The target is L-2-amino-thiazoline-4-carboxylic acid hydrolase from Desulfatibacillum aliphaticivorans.

Target sequence: MLSKINFDPAMLWQWGAMQAMTSIKVLKTVEEKCGAEGQKLVLDSLWQVGYDIGRQITENTQVPDDMSTGEWVSFYATVINRIAYASLESALVDSEEKVSFHIDWRPHQDHYKPFDCRVQRYFVQGMIDASMDFMKSQGREKVWNVEFKSPIPAGAETCFFTMEKGGPDQKRKWGGCTRLIEEKALDLAVKRKAEKD

Starting nanobody, numbered sequentially: QVQLQESGGGLVQPGGSLRLSCAASGSVSGLFSMGWYRQTPGNQRELVATIRGGRSPIYADSLKGRFTISRENAENTVYLQMNSLKPEDTAIYYCKYLQQIGALLVESYWGQGTQVTVSS

Here is the predicted structure of the unmutated complex.
Amino acid sequence: MLSKINFDPAMLWQWGAMQAMTSIKVLKTVEEKCGAEGQKLVLDSLWQVGYDIGRQITENTQVPDDMSTGEWVSFYATVINRIAYASLESALVDSEEKVSFHIDWRPHQDHYKPFDCRVQRYFVQGMIDASMDFMKSQGREKVWNVEFKSPIPAGAETCFFTMEKGGPDQKRKWGGCTRLIEEKALDLAVKRKAEKD
Amino acid sequence: QVQLQESGGGLVQPGGSLRLSCAASGSVSGLFSMGWYRQTPGNQRELVATIRGGRSPIYADSLKGRFTISRENAENTVYLQMNSLKPEDTAIYYCKYLQQIGALLVESYWGQGTQVTVSS
């Protein structure tokens, strides 16, 4: 027992909730005041935070050289889910080159509407992109496309996303579902602003 | 340290079946996954199947539908049911145990291997 460090689990949970609520509140305010241009700046910043954290994770990860691609993807996706969602992982493994995940529970769901969870998407994408750069630096380059298929912000009961092996020169795509969420968010921001005015 | 005891290999005719087992013992806490790899002469070990507690298994694409991995939690034992065996399935089959000993620290352990020979 560390007498100089004494965190109550409930207080630790509250600190996590405050950070999650801060991120979505900032995003909503910028969407209302600055529209699409402001939204992009916040989303890019969230991506950068995710990327920086992802780099810290991969730089401190010690795994055996003999991990298969499927084992590595399962391991790293689990780390992302723990960090980004603090959730029970539901995985559906389709093949060595495709892994699907369901997240059945979200942190702070008492403080988030389902659509508000969209803020976590960009953080997670940054972490995934850092992992891809790490794999490339280790000579294990396989381009892995990540797509959020049925996220809770789009009305699904669980978040469903896939990681699929891509071609060696294939550029990473930001999925069409993401663009629809961004457009919906801007439409809602216009509505909220009109109601205040 | 984790020790792995493999069994169930042997000689079988094409179209036949074998069931491999692998029991893990020693310092077995922190199980991340268990699985099977195989190796033919002159080649590197290749994935056959892995399984993680409470998750769907991962299989090599070429083996999908013919091989089934399962795990018995109480004994830290995994099984590989191999059906419709073909001569190209002839290999040494190795059990692999991935142990998570820290949030970002994983170690692997390998069994001694068991020979599977499918005569044509």
């Amino acid at each position: 027992m560390l007498s100089k460090i004494n965190f109550d689990p409930a207080m630790l949970w509250q600190w996590g909730a405050m950070q999650a609520m801060t991120s979505i509140k900032v995003l909503k305010t910028v969407e209302e005041k600055c529209g699409a241009e402001g939204q992009k700046l916040v989303l890019d910043s969230l991506w950068q935070v995710g990327y920086d954290i992802g780099r810290q994770i991969t730089e401190n990860t010690q795994v055996p050289d003999d991990m298969s691609t499927g084992e590595w993807v399962s391991f790293y996706a689990t780390v992302i889910n723990r960090i980004a969602y603090a959730s029970l992982e539901s995985a559906l493994v389709d093949s060595e080159e495709k892994v699907s995940f369901h997240i059945d529970w979200r942190p702070h769901q008492d403080h988030y509407k389902p659509f508000d969870c969209r803020v976590q998407r960009y953080f997670v994408q940054g972490m995934i992109d850092a992992s891809m750069d790490f794999m490339k630096s280790q000579g294990r380059e396989k381009v892995w496309n990540v797509e959020f298929k049925s996220p809770i912000p789009a009305g699904a009961e669980t978040c469903f996303f896939t990681m699929e092996k891509g071609g060696p020169d294939q550029k990473r795509k930001w999925g069409g579902c993401t663009r629809l969420i961004e457009e919906k968010a801007l439409d809602l921001a216009v509505k909220r602003k009109a109601e205040k005015d | 340290q984790v020790q792995l005891q493999e069994s169930g290999g042997g000689l079988v005719q094409p179209g036949g079946s074998l069931r491999l087992s692998c029991a893990a013992s020693g310092s077995v806490s922190g199980l991340f996954s268990m699985g099977w790899y195989r190796q033919t002469p002159g080649n590197q070990r290749e994935l056959v199947a892995t399984i993680r507690g409470g998750r769907s298994p991962i299989y090599a694409d070429s083996l999908k539908g013919r091989f089934t991995i399962s795990r018995e939690n109480a004994e830290n034992t995994v099984y590989l049911q191999m059906n419709s065996l073909k001569p190209e399935d002839t290999a040494i089959y190795y059990c692999k145990y991935l142990q998570q000993i820290g949030a970002l620290l994983v170690e692997s352990y390998w069994g001694q291997g068991t020979q599977v020979t499918v005569s044509s």

Every structure and every verdict on binding here comes from computed prediction, not measurement.

Does F32N/I58V/L104Y/V106H damage binding to the target? It does; predicted binding suffers badly, and the variant cannot be placed reliably. In the starting binder, F32 in CDR1 and V106 in CDR3 both rest on target F75, L104 lies against target I57, N60, T61 and V79, and I58 in CDR2 meets target V93. Putting polar side chains beside the F75 ring may spoil a hydrophobic contact, though no swap is tested alone.

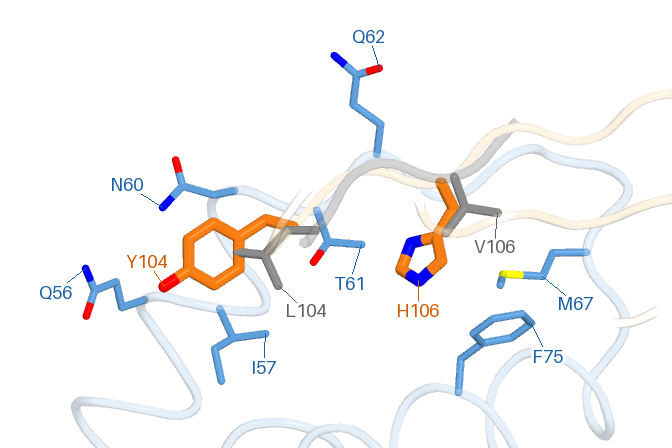
L104Y and V106H near target N60, T61 and F75, with old side chains gray, new ones orange and target residues blue. Throughout, dashed lines are the polar contacts of just the one model drawn; the text counts only contacts that most of the models share.

Does L104V/L105S/V106S weaken the interaction? Yes, the modelled interaction is far weaker, with no dependable pose. In the starting design, still the incumbent, this CDR3 stretch pairs its backbone with target Q62 while V106 nestles against target V63, P64 and F75. All three swaps shrink side chains and two add hydroxyls, plausibly removing nonpolar surface that supports the pairing.

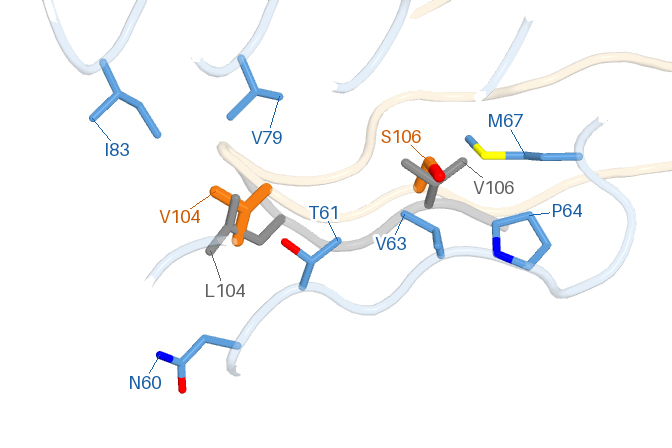
L104V and V106S beside target N60, V63, P64 and V79.

How does F32L/K96I/L98F change affinity? It probably lowers it sharply, and no convincing complex emerges. Binder K96 in CDR3 forms salt bridges with target D66 and E71, which isoleucine cannot do. The other swaps remove the ring that meets target F75 and add bulk beside target M67 and E71, so lost charge and poorer fit could both contribute.

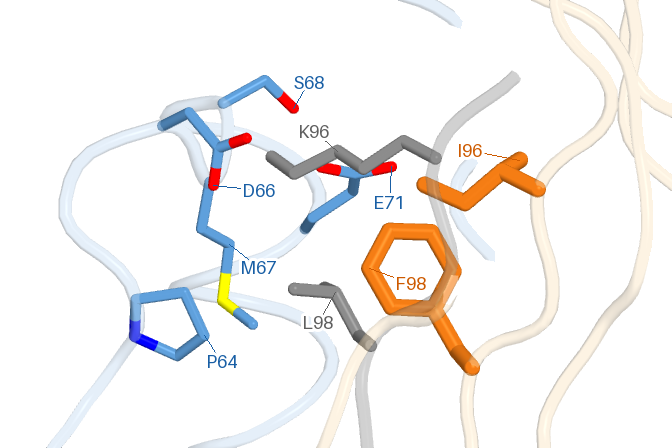
K96I and L98F with target D66, M67 and E71.

Is there any binding benefit from R52Y? Yes, a predicted benefit, and this variant becomes the incumbent. The CDR2 arginine hydrogen-bonds to target S74 and T78 but sits near the like charge of target R82. Tyrosine instead lies against target G70, E71 and V93 and hydrogen-bonds to the E71 backbone, while binder S33 gains a bond to that same glutamate. Relief of repulsion and new ring packing are both likely reasons.

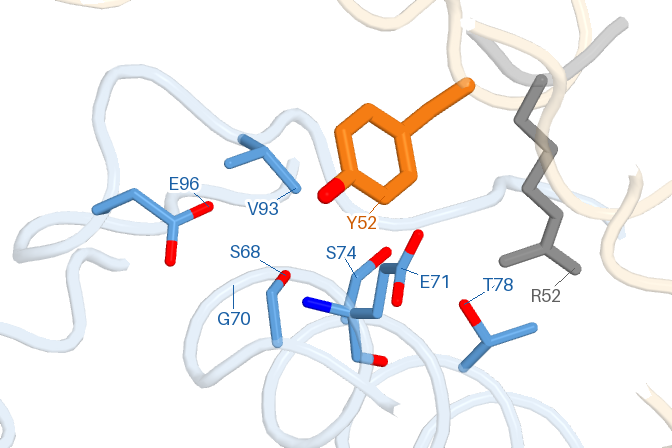
R52Y among target G70, E71, S74, T78 and V93.

Would R55K/S56R/L104F/V106N compromise the binder's hold? Yes, it is expected to do so severely, leaving no trustworthy pose. In CDR2, R55 touches target S90 and L92, while S56 has no steady partner. The likelier trouble is in CDR3, where polar asparagine replaces a valine surrounded by target V63, P64, M67 and F75, and a bulkier ring replaces L104.

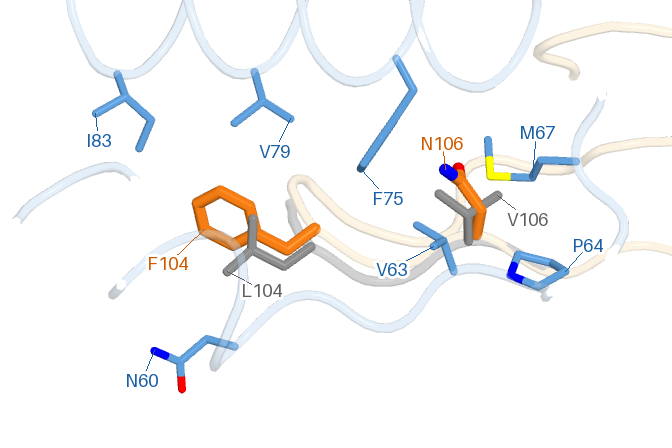
L104F and V106N near target V63, M67, F75 and V79.

Does K96T/L98V/L105P/S108T compromise binding? Yes, computed binding is heavily compromised, and the binder's placement is uncertain. Threonine cannot keep the salt bridge from binder K96 to target E71, and valine has less reach than L98 toward target M67. Proline may distort the backbone running along target Q62, and S108T adds a branch beside target P64 and D66. Any of these could be responsible.

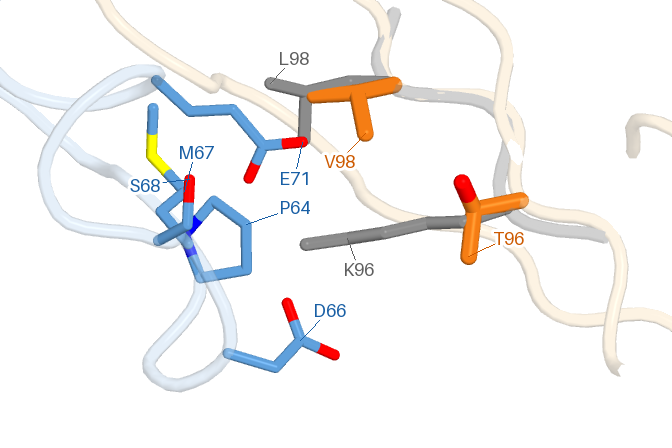
K96T and L98V, laid onto the earlier design's pose, with target D66, M67 and E71.

Is A103L/L105R/V106L damaging to binding? It isn't; predicted binding improves, and all three swaps join R52Y in the incumbent. Binder L106 keeps the backbone bond to target Q62 and the contacts with V63, M67 and F75, perhaps filling that hydrophobic patch better than valine. Binder R105 still leans on target Q62, and L103 only grazes target F75, V79 and R82. Binder K96 also regains its salt bridge to target D66, but no single swap can take the credit.

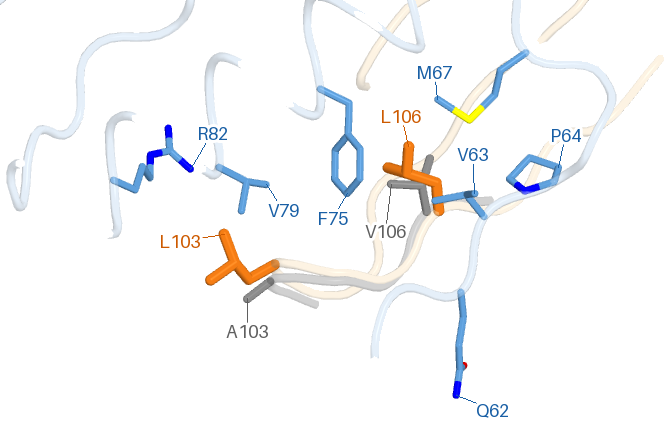
V106L and A103L with target V63, M67, F75, V79 and R82.

Does S33F/Y52F/L98H/S108K loosen the interaction? Yes, it is predicted to weaken greatly, with no clear bound arrangement. Binder S33, Y52 and L98 all meet target E71, so a large ring at 33 and a more polar residue at 98 may disrupt a close-fitting cluster. S108K also puts a long side chain where a small serine hydrogen-bonds to target D66.

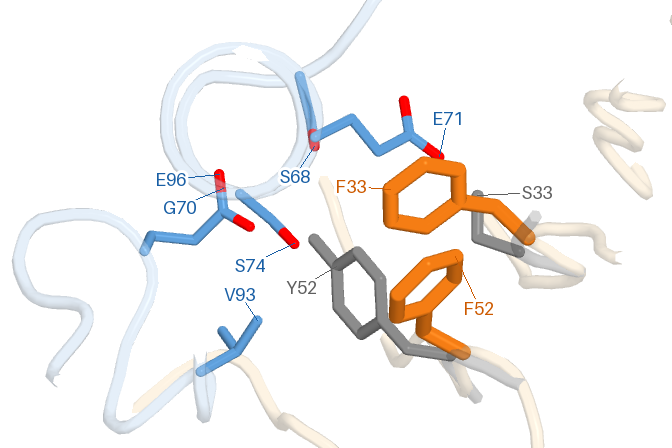
Y52F and S33F, laid onto the earlier design's pose, with target G70, E71, S74 and V93.

What does L103I/L106I/E107Q do to affinity? It lowers the predicted affinity. Binder I103 loses leucine's faint contacts, and Q107 only brushes target P64, as the glutamate does. Binder I106 keeps the backbone bond to target Q62 but trades target V63 for T61 and P64. Isoleucine branches closer to the backbone than leucine, so shape may matter here as well as hydrophobicity.

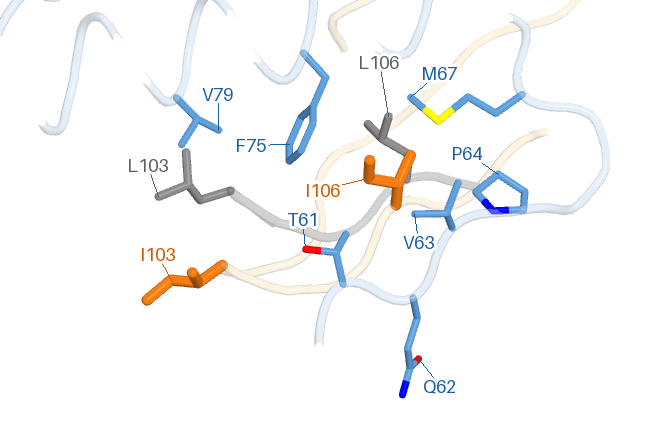
L106I and L103I beside target T61, V63, P64 and F75.

Does S33A bring any binding benefit? Neither benefit nor harm is predicted, so the incumbent keeps its serine. Alanine gives up the CDR1 hydrogen bond to target E71, but the binder's framework Y37 picks one up with the same residue. The serine hydroxyl therefore looks dispensable when its replacement is small.

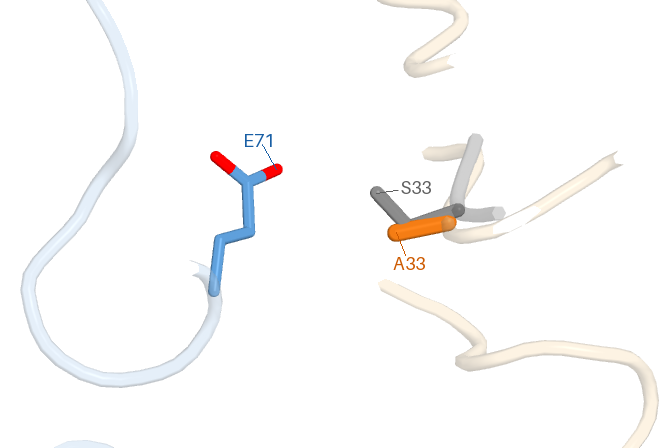
S33A next to target E71.

Would R55G loosen the binder's hold? That is unlikely; the modelled hold stays about the same, and the incumbent stands. Glycine loses arginine's hydrogen bond to the backbone of target S90 and its contact with L92, and nothing replaces them. These CDR2 contacts apparently contribute little overall.

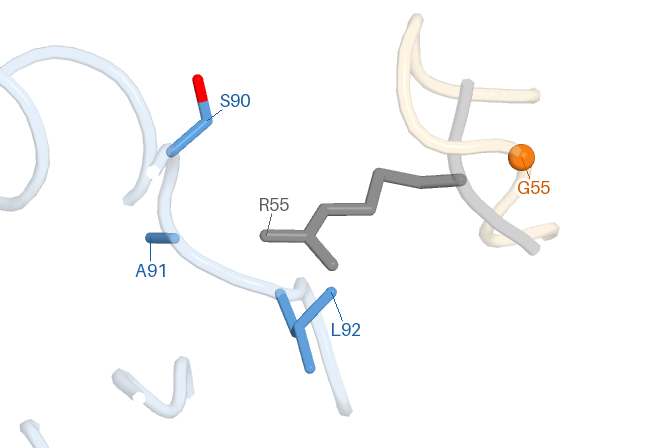
R55G with target S90, A91 and L92.

Is binding compromised by Y52N/R55E/S108A? Yes, predicted binding falls. Binder N52 bonds to the backbone of target A91 but abandons tyrosine's seat on target G70, E71, S74 and V93. Binder A108 loses the hydrogen bond to target D66, and E55 finds no steady partner. Since the binder can spare R55, the lost ring or the lost serine hydroxyl seems the likelier cause, though the added negative charge could also count.

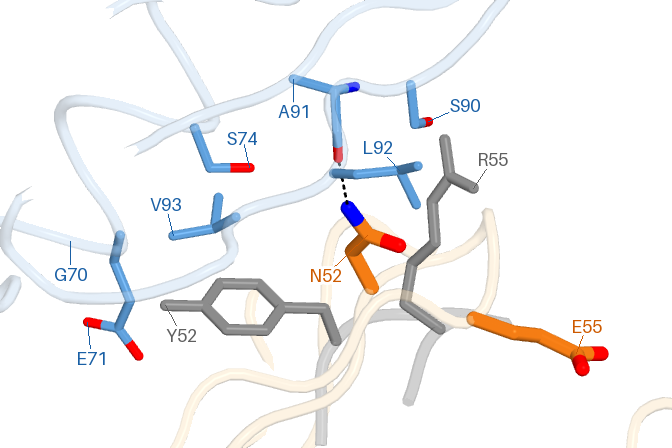
Y52N and R55E near target E71, A91, L92 and V93.

Does Y52F/P57T/I58D/G102S harm binding? It doesn't; computed binding is stable, and the incumbent is unchanged. Binder F52 keeps tyrosine's packing without its hydrogen bond, suggesting that the ring matters more than the hydroxyl. Binder D58 bonds to the backbone of target E96 but approaches its negative charge, effects that may cancel. Binder T57 only skims target V93, and S102 makes no lasting contact.

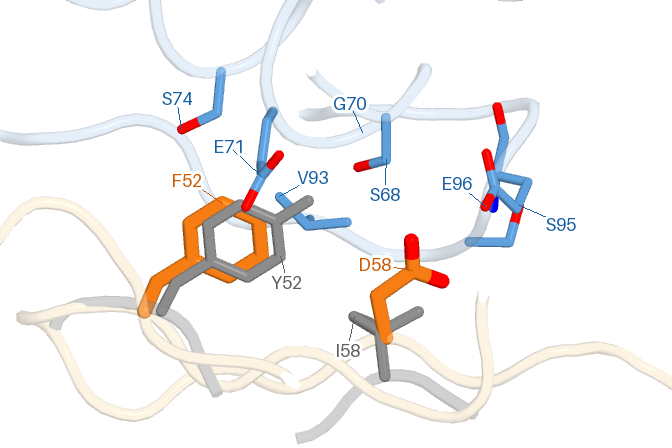
Y52F and I58D among target G70, E71, V93 and E96.

Does S33R weaken the interaction with the target? Yes, the modelled interaction is much weaker. Arginine might seem a natural partner for target E71, yet it only presses against it, forming no salt bridge and losing serine's hydrogen bond. Binder Y52 loses its contact with target G70 and its bond to the E71 backbone, and binder F32 leaves target S74. Since alanine is tolerated here, crowding is the likely explanation.

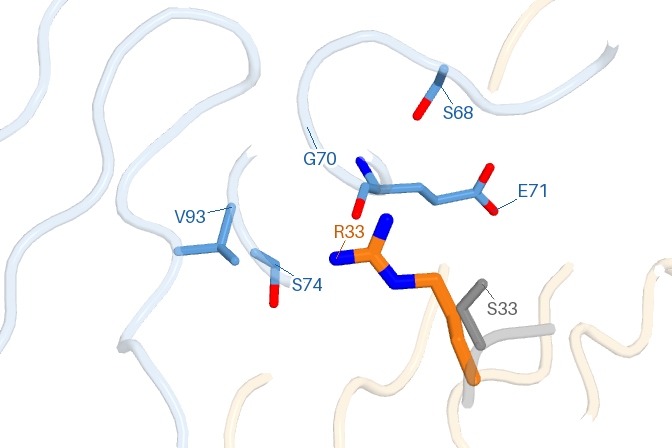
S33R beside target G70, E71 and S74.

How does R55N/L104G/R105Y/S108D affect affinity? It is expected to lower it. Binder G104 keeps the backbone bond to target Q62 but has no side chain for target N60 and V79. Binder D108 loses the hydrogen bond to target D66, which also loses its salt bridge with binder K96. These losses seem more telling than the other swaps, since Y105 still rests on target Q62 and N55 gives up only dispensable contacts.

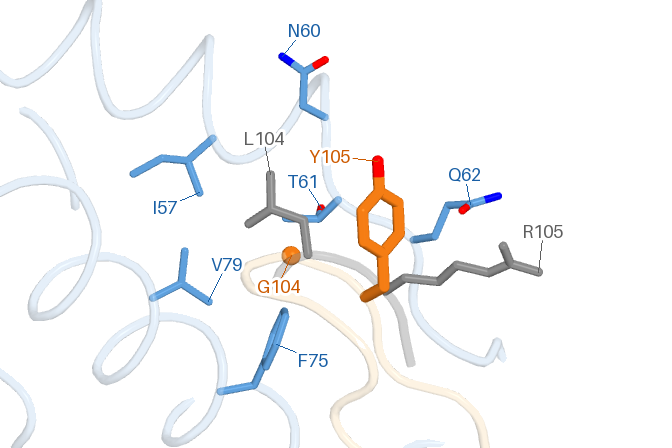
L104G and R105Y with target N60, Q62 and V79.

Is anything gained from Y52F/R55G/G102S? The prediction is no gain and no harm, so the incumbent stays. Binder F52 still covers target G70, E71 and V93, G55 lets go of target S90 and L92, and S102 has no regular partner. This again suggests that the ring at 52 does the useful work.

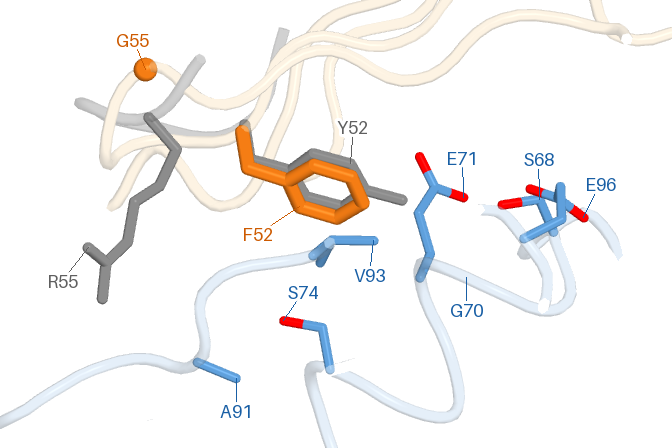
Y52F and R55G near target G70, E71, A91 and V93.

Would S29F/G54D/R55G/G102S compromise the hold on the target? That is unlikely; the predicted hold tightens, and this variant becomes the incumbent. Binder D54 lightly touches target L92, G55 loses arginine's contacts, and F29 and S102 make no steady ones, so the contacts do not explain the gain. R55G and G102S appear in earlier neutral variants, which points tentatively to S29F or G54D.

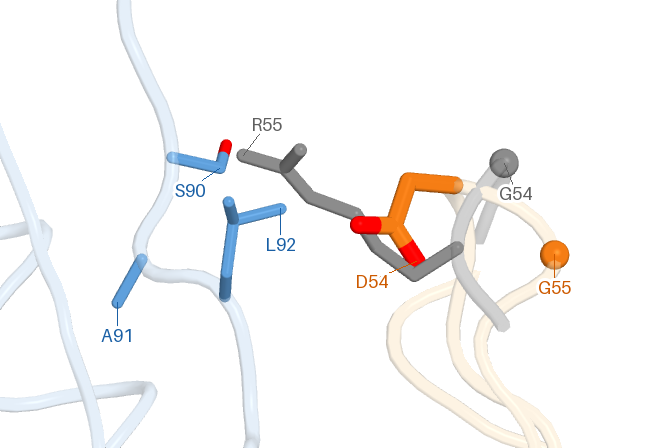
R55G and G54D beside target S90, A91 and L92.

The best design overall carries S29F/R52Y/G54D/R55G/G102S/A103L/L105R/V106L. It is predicted to bind far better than the start, with moderate confidence in its modelled interface.

Final sequence: QVQLQESGGGLVQPGGSLRLSCAASGSVFGLFSMGWYRQTPGNQRELVATIYGDGSPIYADSLKGRFTISRENAENTVYLQMNSLKPEDTAIYYCKYLQQISLLRLESYWGQGTQVTVSS

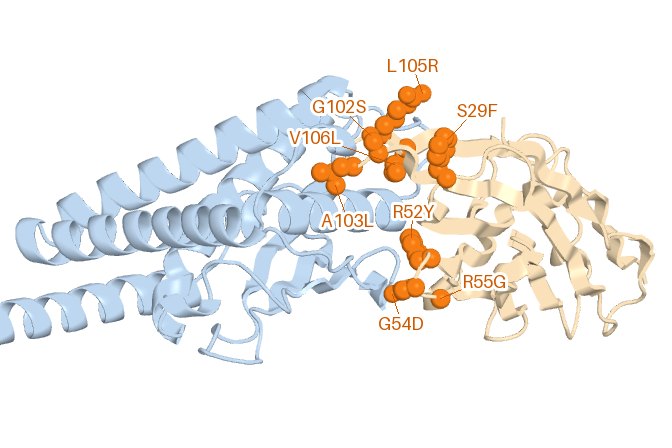
The whole final complex, with the target pale blue, the binder pale orange and side chains that differ from the start as orange spheres.

Against this target, the predictions favor a CDR3 that pairs its backbone with target Q62 and presents leucines at 104 and 106, the first toward target N60 and V79, the second toward V63, M67 and F75. In the final model, binder L103 adds contact with target R82 and I83, while F32 and L98 cover target F75 and M67 respectively. The target's acidic D66 and E71 are met by a positive charge at binder K96 and by hydrogen bonds from binder S33, S108 and W110. Most of these preferences rest on contacts and grouped swaps.

Single swaps give firmer support to an aromatic ring at binder position 52, lying on target E71 and V93, and a small residue at 33, while 55 can do without its side chain. The predictions argue against bulk at binder position 33 and, less directly, against polar residues at 106, stripping the side chain from 104, or giving up K96 or S108.